How does a protein get a grip on a surface crowded with negative charge? Our target, a DUF3850 domain-containing protein, presents strands and loops where aspartates and glutamates lie among exposed aromatic rings. A partner has to cover those rings without burying carboxylates that have nothing to pair with. Our binder is a nanobody, and every structure and binding effect here is computed rather than measured.

The target sequence is: MTIEQLNYLLRKELYAIKNHKDNIDRIKKEYFDSNYGLKEGDKIRILHEAGDEMIGFLKKVEVCEDGDLYLTIQKQNEKGDRGRGIWNMYLSSKSIKIEKCV

The starting nanobody is: QVQLVETGGGLVQAGGSLRLSCAASGRYASGLPMAWFRQAPGTEREFVALITNFGRAKYADSVKGRFVISRDNDKNMAYLQMNSLKSEDTAIYYCGAMRTFDLSGYRKAEGYDYWGQGTQVTVSS

Here is the predicted structure of the unmutated complex.
Amino acid sequence: MTIEQLNYLLRKELYAIKNHKDNIDRIKKEYFDSNYGLKEGDKIRILHEAGDEMIGFLKKVEVCEDGDLYLTIQKQNEKGDRGRGIWNMYLSSKSIKIEKCV
Amino acid sequence: QVQLVETGGGLVQAGGSLRLSCAASGRYASGLPMAWFRQAPGTEREFVALITNFGRAKYADSVKGRFVISRDNDKNMAYLQMNSLKSEDTAIYYCGAMRTFDLSGYRKAEGYDYWGQGTQVTVSS
């Protein structure tokens, strides 16, 4: 095996790994888009079982392998616009309700 | 993927104080409800205190007024300030975290997704 053959075979494998990772990201996005009716940038309300309510702007969504979400939320300020604070949290479809604000 | 590490345990005389710390690290470790449980030999893990990701605290009746739970969300830390310690507070103290707050399950060890290895607290008479 030459060094050129080695490099070719390794790049081929690295490309296949990248394609699988891209497919996983696409599958997660399709799951999120089909189940939640939400987009990054949306103003959302999250209703906790503890009786807490949080309002903020959806900044990032990560889909976990079990279908739960991990959210990054920009807190609203006193005027209801984007504030400086960031909130991270899990969202389970069983425990927390999330609503798009109008 | 979340790791919890307790520190601050030790030996203390009755009436004394200790402060336990729990550091959460790893992927998706920010914003978790966090709790303290304790276990004496021959018993099951007993709920001590919980703090929600919004800062709401819940306590077992046996520690109300003596223990204070708090958190630092920027550092992913939870703290248990234990005052007026009694010999019956002797136990291994475990930090637990749940992915989402569960009002019906937060007092039960089975409701928690992540656990630390524990830190020993010993209260001498």

Numbering runs sequentially along each chain, not by an antibody scheme. At the outset, the binder's CDR1 lies over the target's Tyr70 and Tyr90, CDR2 meets Asp52 and Trp87, and CDR3 reaches from Asp66 to Glu49.

We begin in CDR3 with F101Y, and predicted affinity goes up. Like the phenylalanine before it, the tyrosine rests against the target's His48 and Ala50, but now its backbone also hydrogen-bonds to His48. The added hydroxyl may simply seat the ring differently. Although the binder's Tyr28 and Arg56 each lose a hydrogen bond, this mutant becomes the current lead.

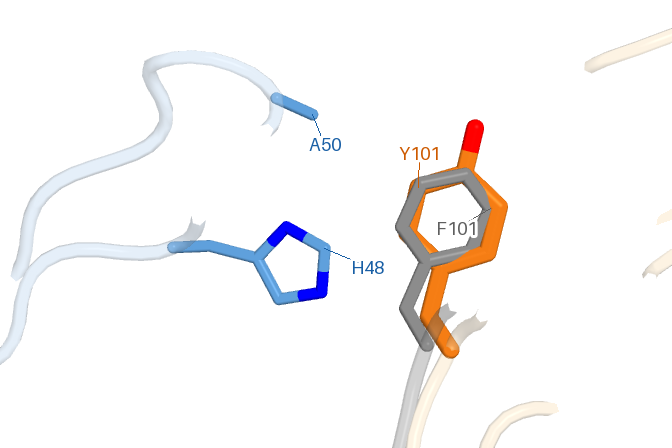
F101Y beside target His48 and Ala50, with the old side chain gray, the new one orange and target residues blue. Only one of the repeated predictions is pictured each time, with dashes for its possible hydrogen bonds; the text counts only contacts that most of the models share.

Mutant Y28R, in CDR1, behaves in the model as a severely compromised binder. The tyrosine lies across the target's Glu62, Cys64, Tyr70 and Tyr90. Arginine might seem a natural partner for Glu62, but no reliable pose emerges to tell us what it does.

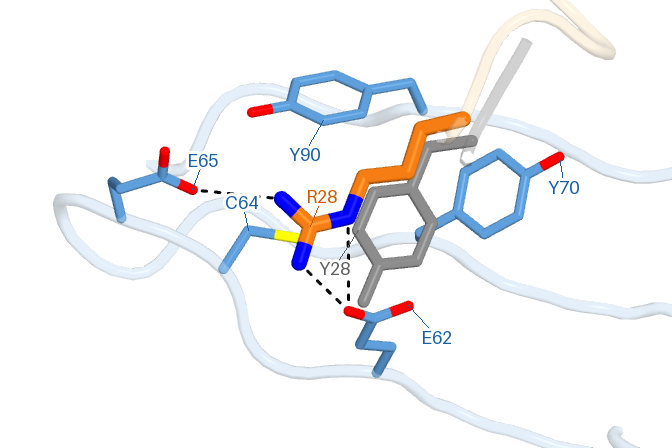
Y28R with target Glu62, Cys64, Glu65, Tyr70 and Tyr90.

Given Y28F, the model would expect essentially unaltered binding. Phenylalanine covers the same residues and adds a backbone hydrogen bond to the target's Tyr90. The hydroxyl appears dispensable, though we keep tyrosine.

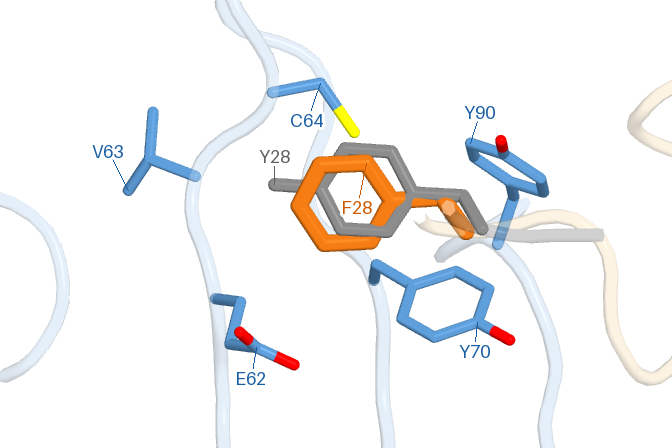
Y28F with target Glu62, Cys64, Tyr70 and Tyr90.

The Y114P mutant is expected to bind far less avidly than the current lead. This CDR3 tyrosine only grazes the target's Tyr90, so lost contact hardly explains the result. Proline may distort the base of the loop, though the mutant cannot be placed with confidence.

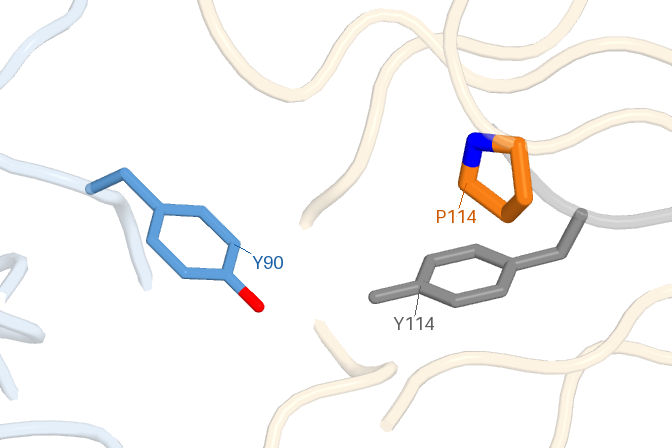
Y114P near target Tyr90.

With D102E, predicted affinity rises. Both acids sit close to the like charge of the target's Glu49, but glutamate, one methylene longer, makes hydrogen bonds to Ser93 and Ser95. That reach plausibly helps, as may the bonds gained from the binder's Thr100 to Ser92 and Arg56 to the Ala50 backbone. We carry Glu102 forward alongside Tyr101.

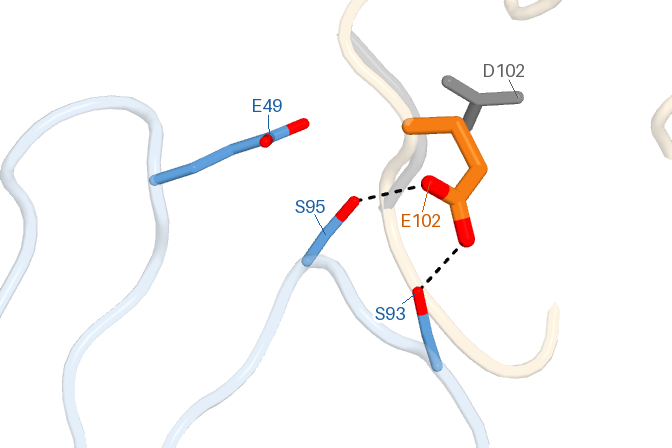
D102E with target Glu49, Ser93 and Ser95.

Next door, L103Q is modelled as a weaker binder. Leucine nestles against the target's Glu49 and Ala50, whereas glutamine gains a backbone hydrogen bond to Glu49 but leaves Ala50. The binder's Tyr101 also loses its bond to His48. A nonpolar side chain may fit this spot better.

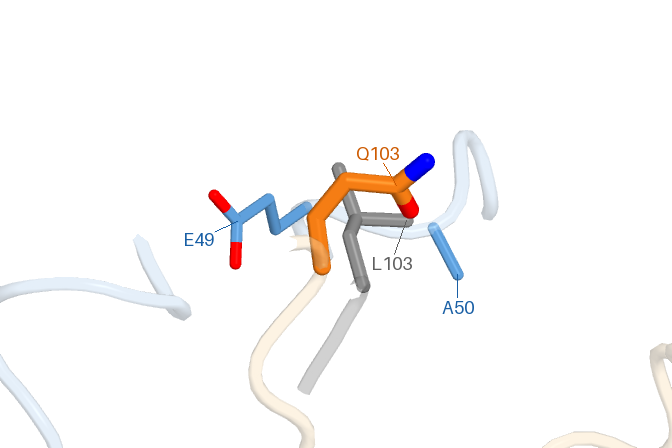
L103Q with target Glu49 and Ala50.

Given Y28R again, now in the presence of Glu102, the model would expect diminished binding. This time we can see the arginine forming a salt bridge with the target's Glu62 and lying against Cys64, Tyr70 and Tyr90. It also approaches the target's positive Lys28, and the binder's Arg56 and Thr100 lose hydrogen bonds. A new salt bridge does not guarantee a net gain.

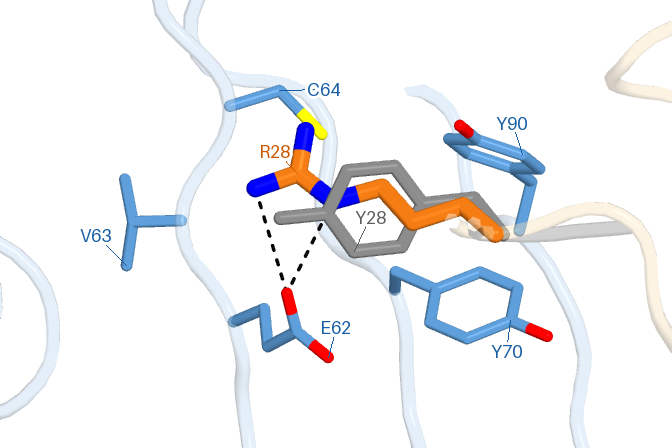
Y28R with target Glu62, Cys64, Tyr70 and Tyr90.

The mutant combining S30L, T100G and L103Q is predicted to bind less avidly than the current lead. Leu30 keeps serine's contacts, Gly100 gives up threonine's hydrogen bond to the target's Ser92 and its contact with Ile96, and Gln103 again misses Ala50. Since L103Q is unfavorable alone, we cannot pin the loss on glycine.

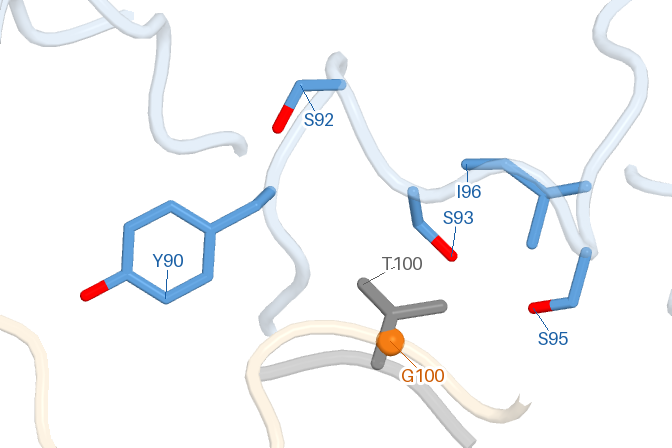
T100G with target Tyr90, Ser92, Ser93, Ser95 and Ile96.

For S30L by itself, predicted affinity stays about the same. Either residue touches the target's Asn88 and hydrogen-bonds to Tyr70 through its own backbone, which probably explains the tolerance. Serine stays.

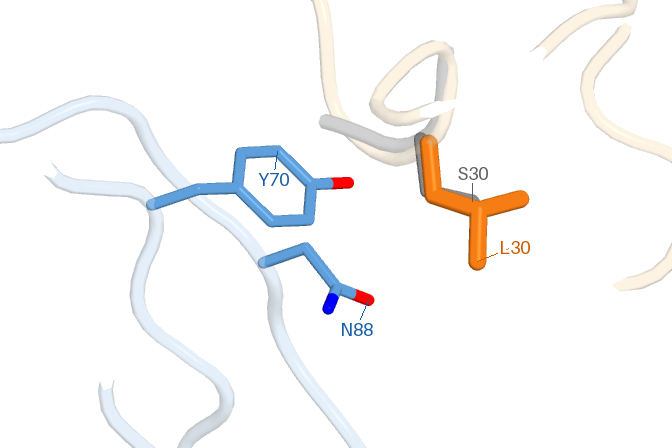
S30L with target Tyr70 and Asn88.

Mutant L103K comes out of the calculation as a compromised binder. Lysine touches the target's Glu49 and bonds to it through the backbone, yet forms no salt bridge. As with glutamine, contact with Ala50 goes, and so does the bond from the binder's Tyr101 to His48, strengthening the case for leucine.

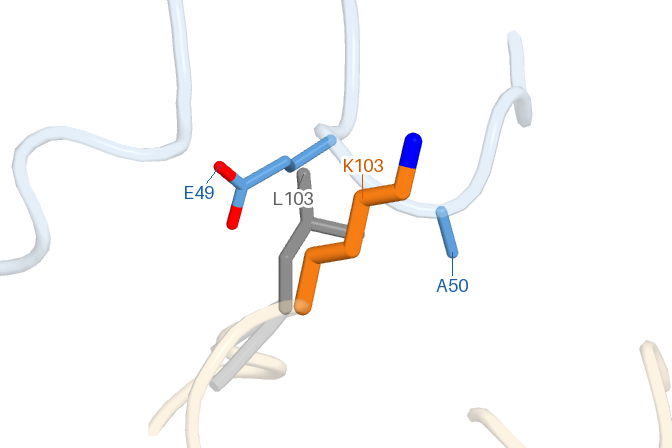
L103K with target Glu49 and Ala50.

Given Y101G, the model would expect greatly diminished binding, and it finds no convincing pose. Glycine removes the ring that rests on the target's His48 and may also leave CDR3 too flexible.

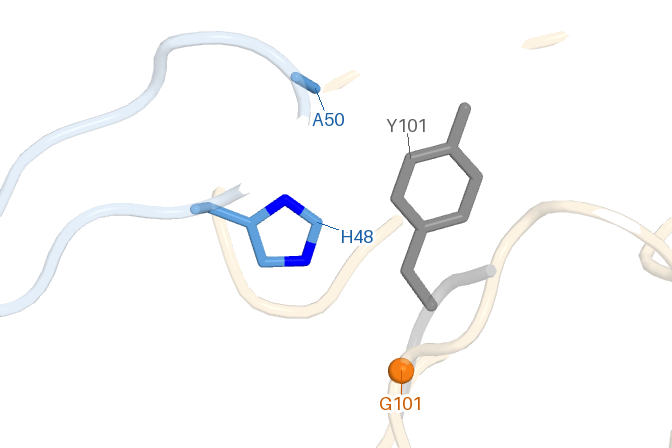
Y101G with target His48 and Ala50.

The R99H mutant is expected to bind much more weakly than the current lead. This CDR3 arginine forms salt bridges with the target's Asp66 and Asp68 while leaning on Tyr90. Histidine is shorter and mostly neutral, so it presumably cannot serve the acidic pair, although its placement is uncertain.

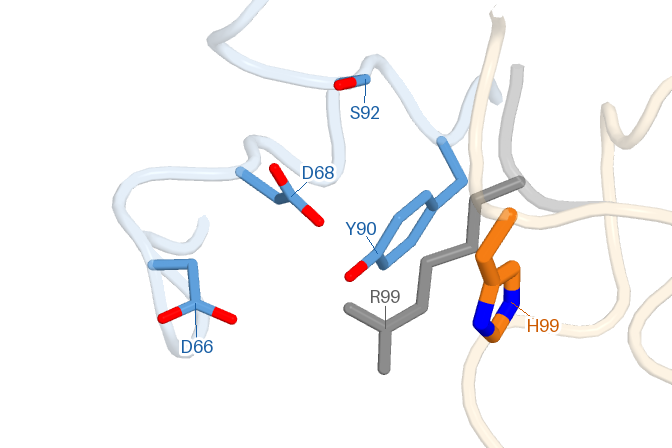
R99H with target Asp66, Asp68, Tyr90 and Ser92.

In CDR2, predicted affinity for F54K drops sharply. Phenylalanine sits among the target's His48, Asp52, Glu53 and Trp87. Lysine yields no trustworthy pose despite the nearby acids, which suggests that a broad ring matters more here than a complementary charge.

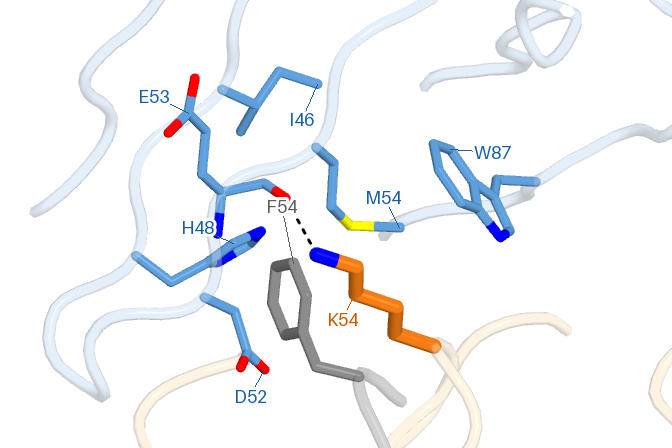
F54K with target His48, Asp52, Glu53, Met54 and Trp87.

The mutant carrying Y28R, S30L and G111A behaves computationally as roughly the equal of the current lead. Arg28 now pairs with both Glu62 and Glu65 of the target, though Lys28 remains close. Leu30 preserves serine's contacts, and position 111 in CDR3 has no lasting contact before or after. The additional salt bridge might offset arginine's earlier cost, but we cannot separate the effects, and none of these replacements is kept.

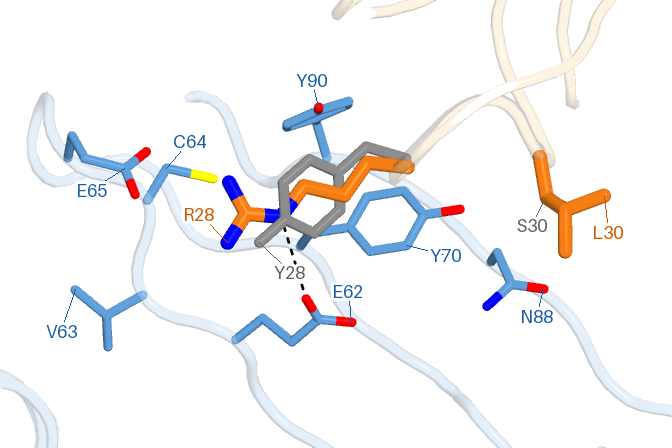
Y28R and S30L with target Glu62, Glu65, Tyr70, Asn88 and Tyr90.

Given Y28W, S30H and R56E together, the model would expect far poorer binding, and no dependable pose appears. The larger CDR1 side chains could crowd the target's Tyr70, while glutamate replaces an arginine that pairs with Asp52 and bonds to the Ala50 backbone. Charge repulsion is a reasonable suspect, but it is not tested alone.

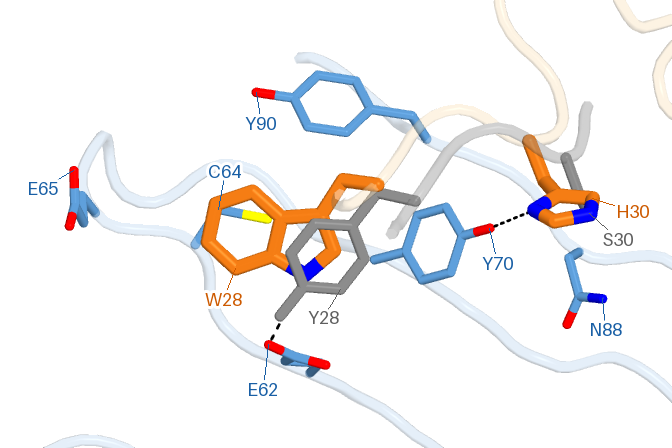
Y28W and S30H with target Glu62, Tyr70, Asn88 and Tyr90.

The mutant with Y28R, P33D and G55Q is predicted to bind far more avidly than the current lead. Arg28 pairs with the target's Glu62, lies against Cys64 and Tyr70, and bonds through its backbone to Tyr90, with no close approach to Lys28. Positions 33 in CDR1 and 55 in CDR2 make no persistent target contact before or after.

Elsewhere, the binder's Asn53 and Thr100 gain hydrogen bonds to the backbones of Asn88 and Tyr90, respectively, and Tyr101 gains one to Ser95. Glu102 loses its bond to Ser95 but escapes Glu49. Perhaps the loops settle differently, though no single replacement can take the credit. All three pass into the current lead.

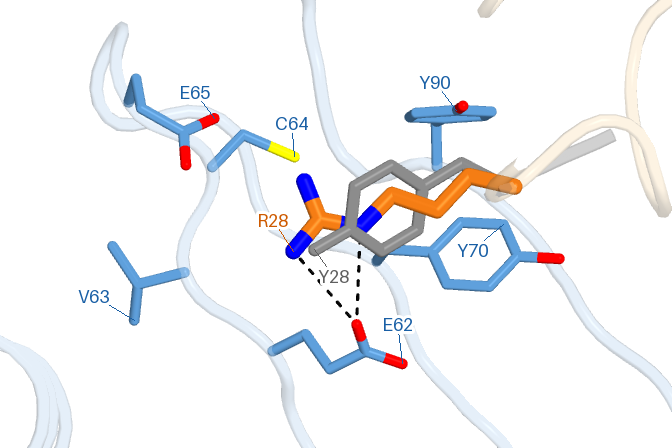
Y28R with target Glu62, Cys64, Glu65, Tyr70 and Tyr90.

With N53D, R99I and E102L, predicted affinity falls steeply, and the pose is unresolved. Asn53 bonds to the target's Trp87 and the Asn88 backbone, and aspartate lacks its donor group. Isoleucine cannot reproduce arginine's salt bridges to Asp66 and Asp68. Glu102 by now only skims the target, so the other two replacements seem likelier causes.

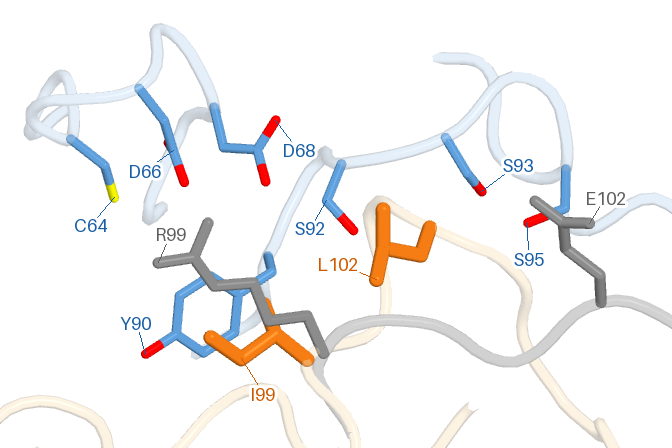
E102L and R99I laid onto the earlier design's pose, with target Asp66, Asp68, Tyr90, Ser93 and Ser95.

Mutant Y101I is modelled as a badly compromised binder. Tyrosine rests on the target's His48 and makes backbone hydrogen bonds to His48 and Ser95, while isoleucine merely brushes them. Taken with glycine, this suggests that the position needs a ring, and that hydrophobicity alone is insufficient.

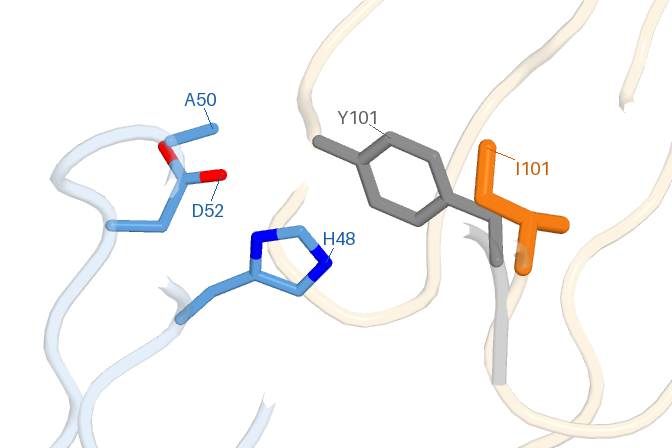
Y101I with target His48, Ala50 and Asp52.

Our best design therefore carries Y28R, P33D, G55Q, F101Y and D102E. It is predicted to bind far better than the starting nanobody, with moderate confidence in the modelled interface.

Its sequence is: QVQLVETGGGLVQAGGSLRLSCAASGRRASGLDMAWFRQAPGTEREFVALITNFQRAKYADSVKGRFVISRDNDKNMAYLQMNSLKSEDTAIYYCGAMRTYELSGYRKAEGYDYWGQGTQVTVSS

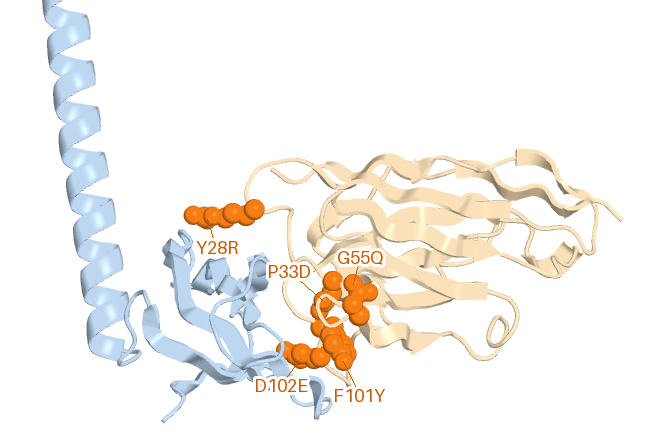
The final complex, with the target pale blue, the binder pale orange and the side chains that differ from the start as orange spheres.

So what does this target want? The predictions favor arginine at binder position 99, facing the target's Asp66 and Asp68, and aromatic rings at 54 and 101, against Trp87 and His48, with tyrosine preferred at 101. They favor leucine at 103, over Glu49 and Ala50, and glutamate over aspartate at 102, although its contacts fade in the final design. Asn53, Arg56 and Thr100 supply polar contacts that look worth keeping, though none is replaced alone.

Position 30 accepts serine or leucine. Position 28 accepts tyrosine or phenylalanine, while arginine is favored there only in company with Asp33 and Gln55. The predictions argue against proline at 114, against removing the rings at 54 and 101 or the charge at 99, and against adding a positive charge simply because an acid lies nearby.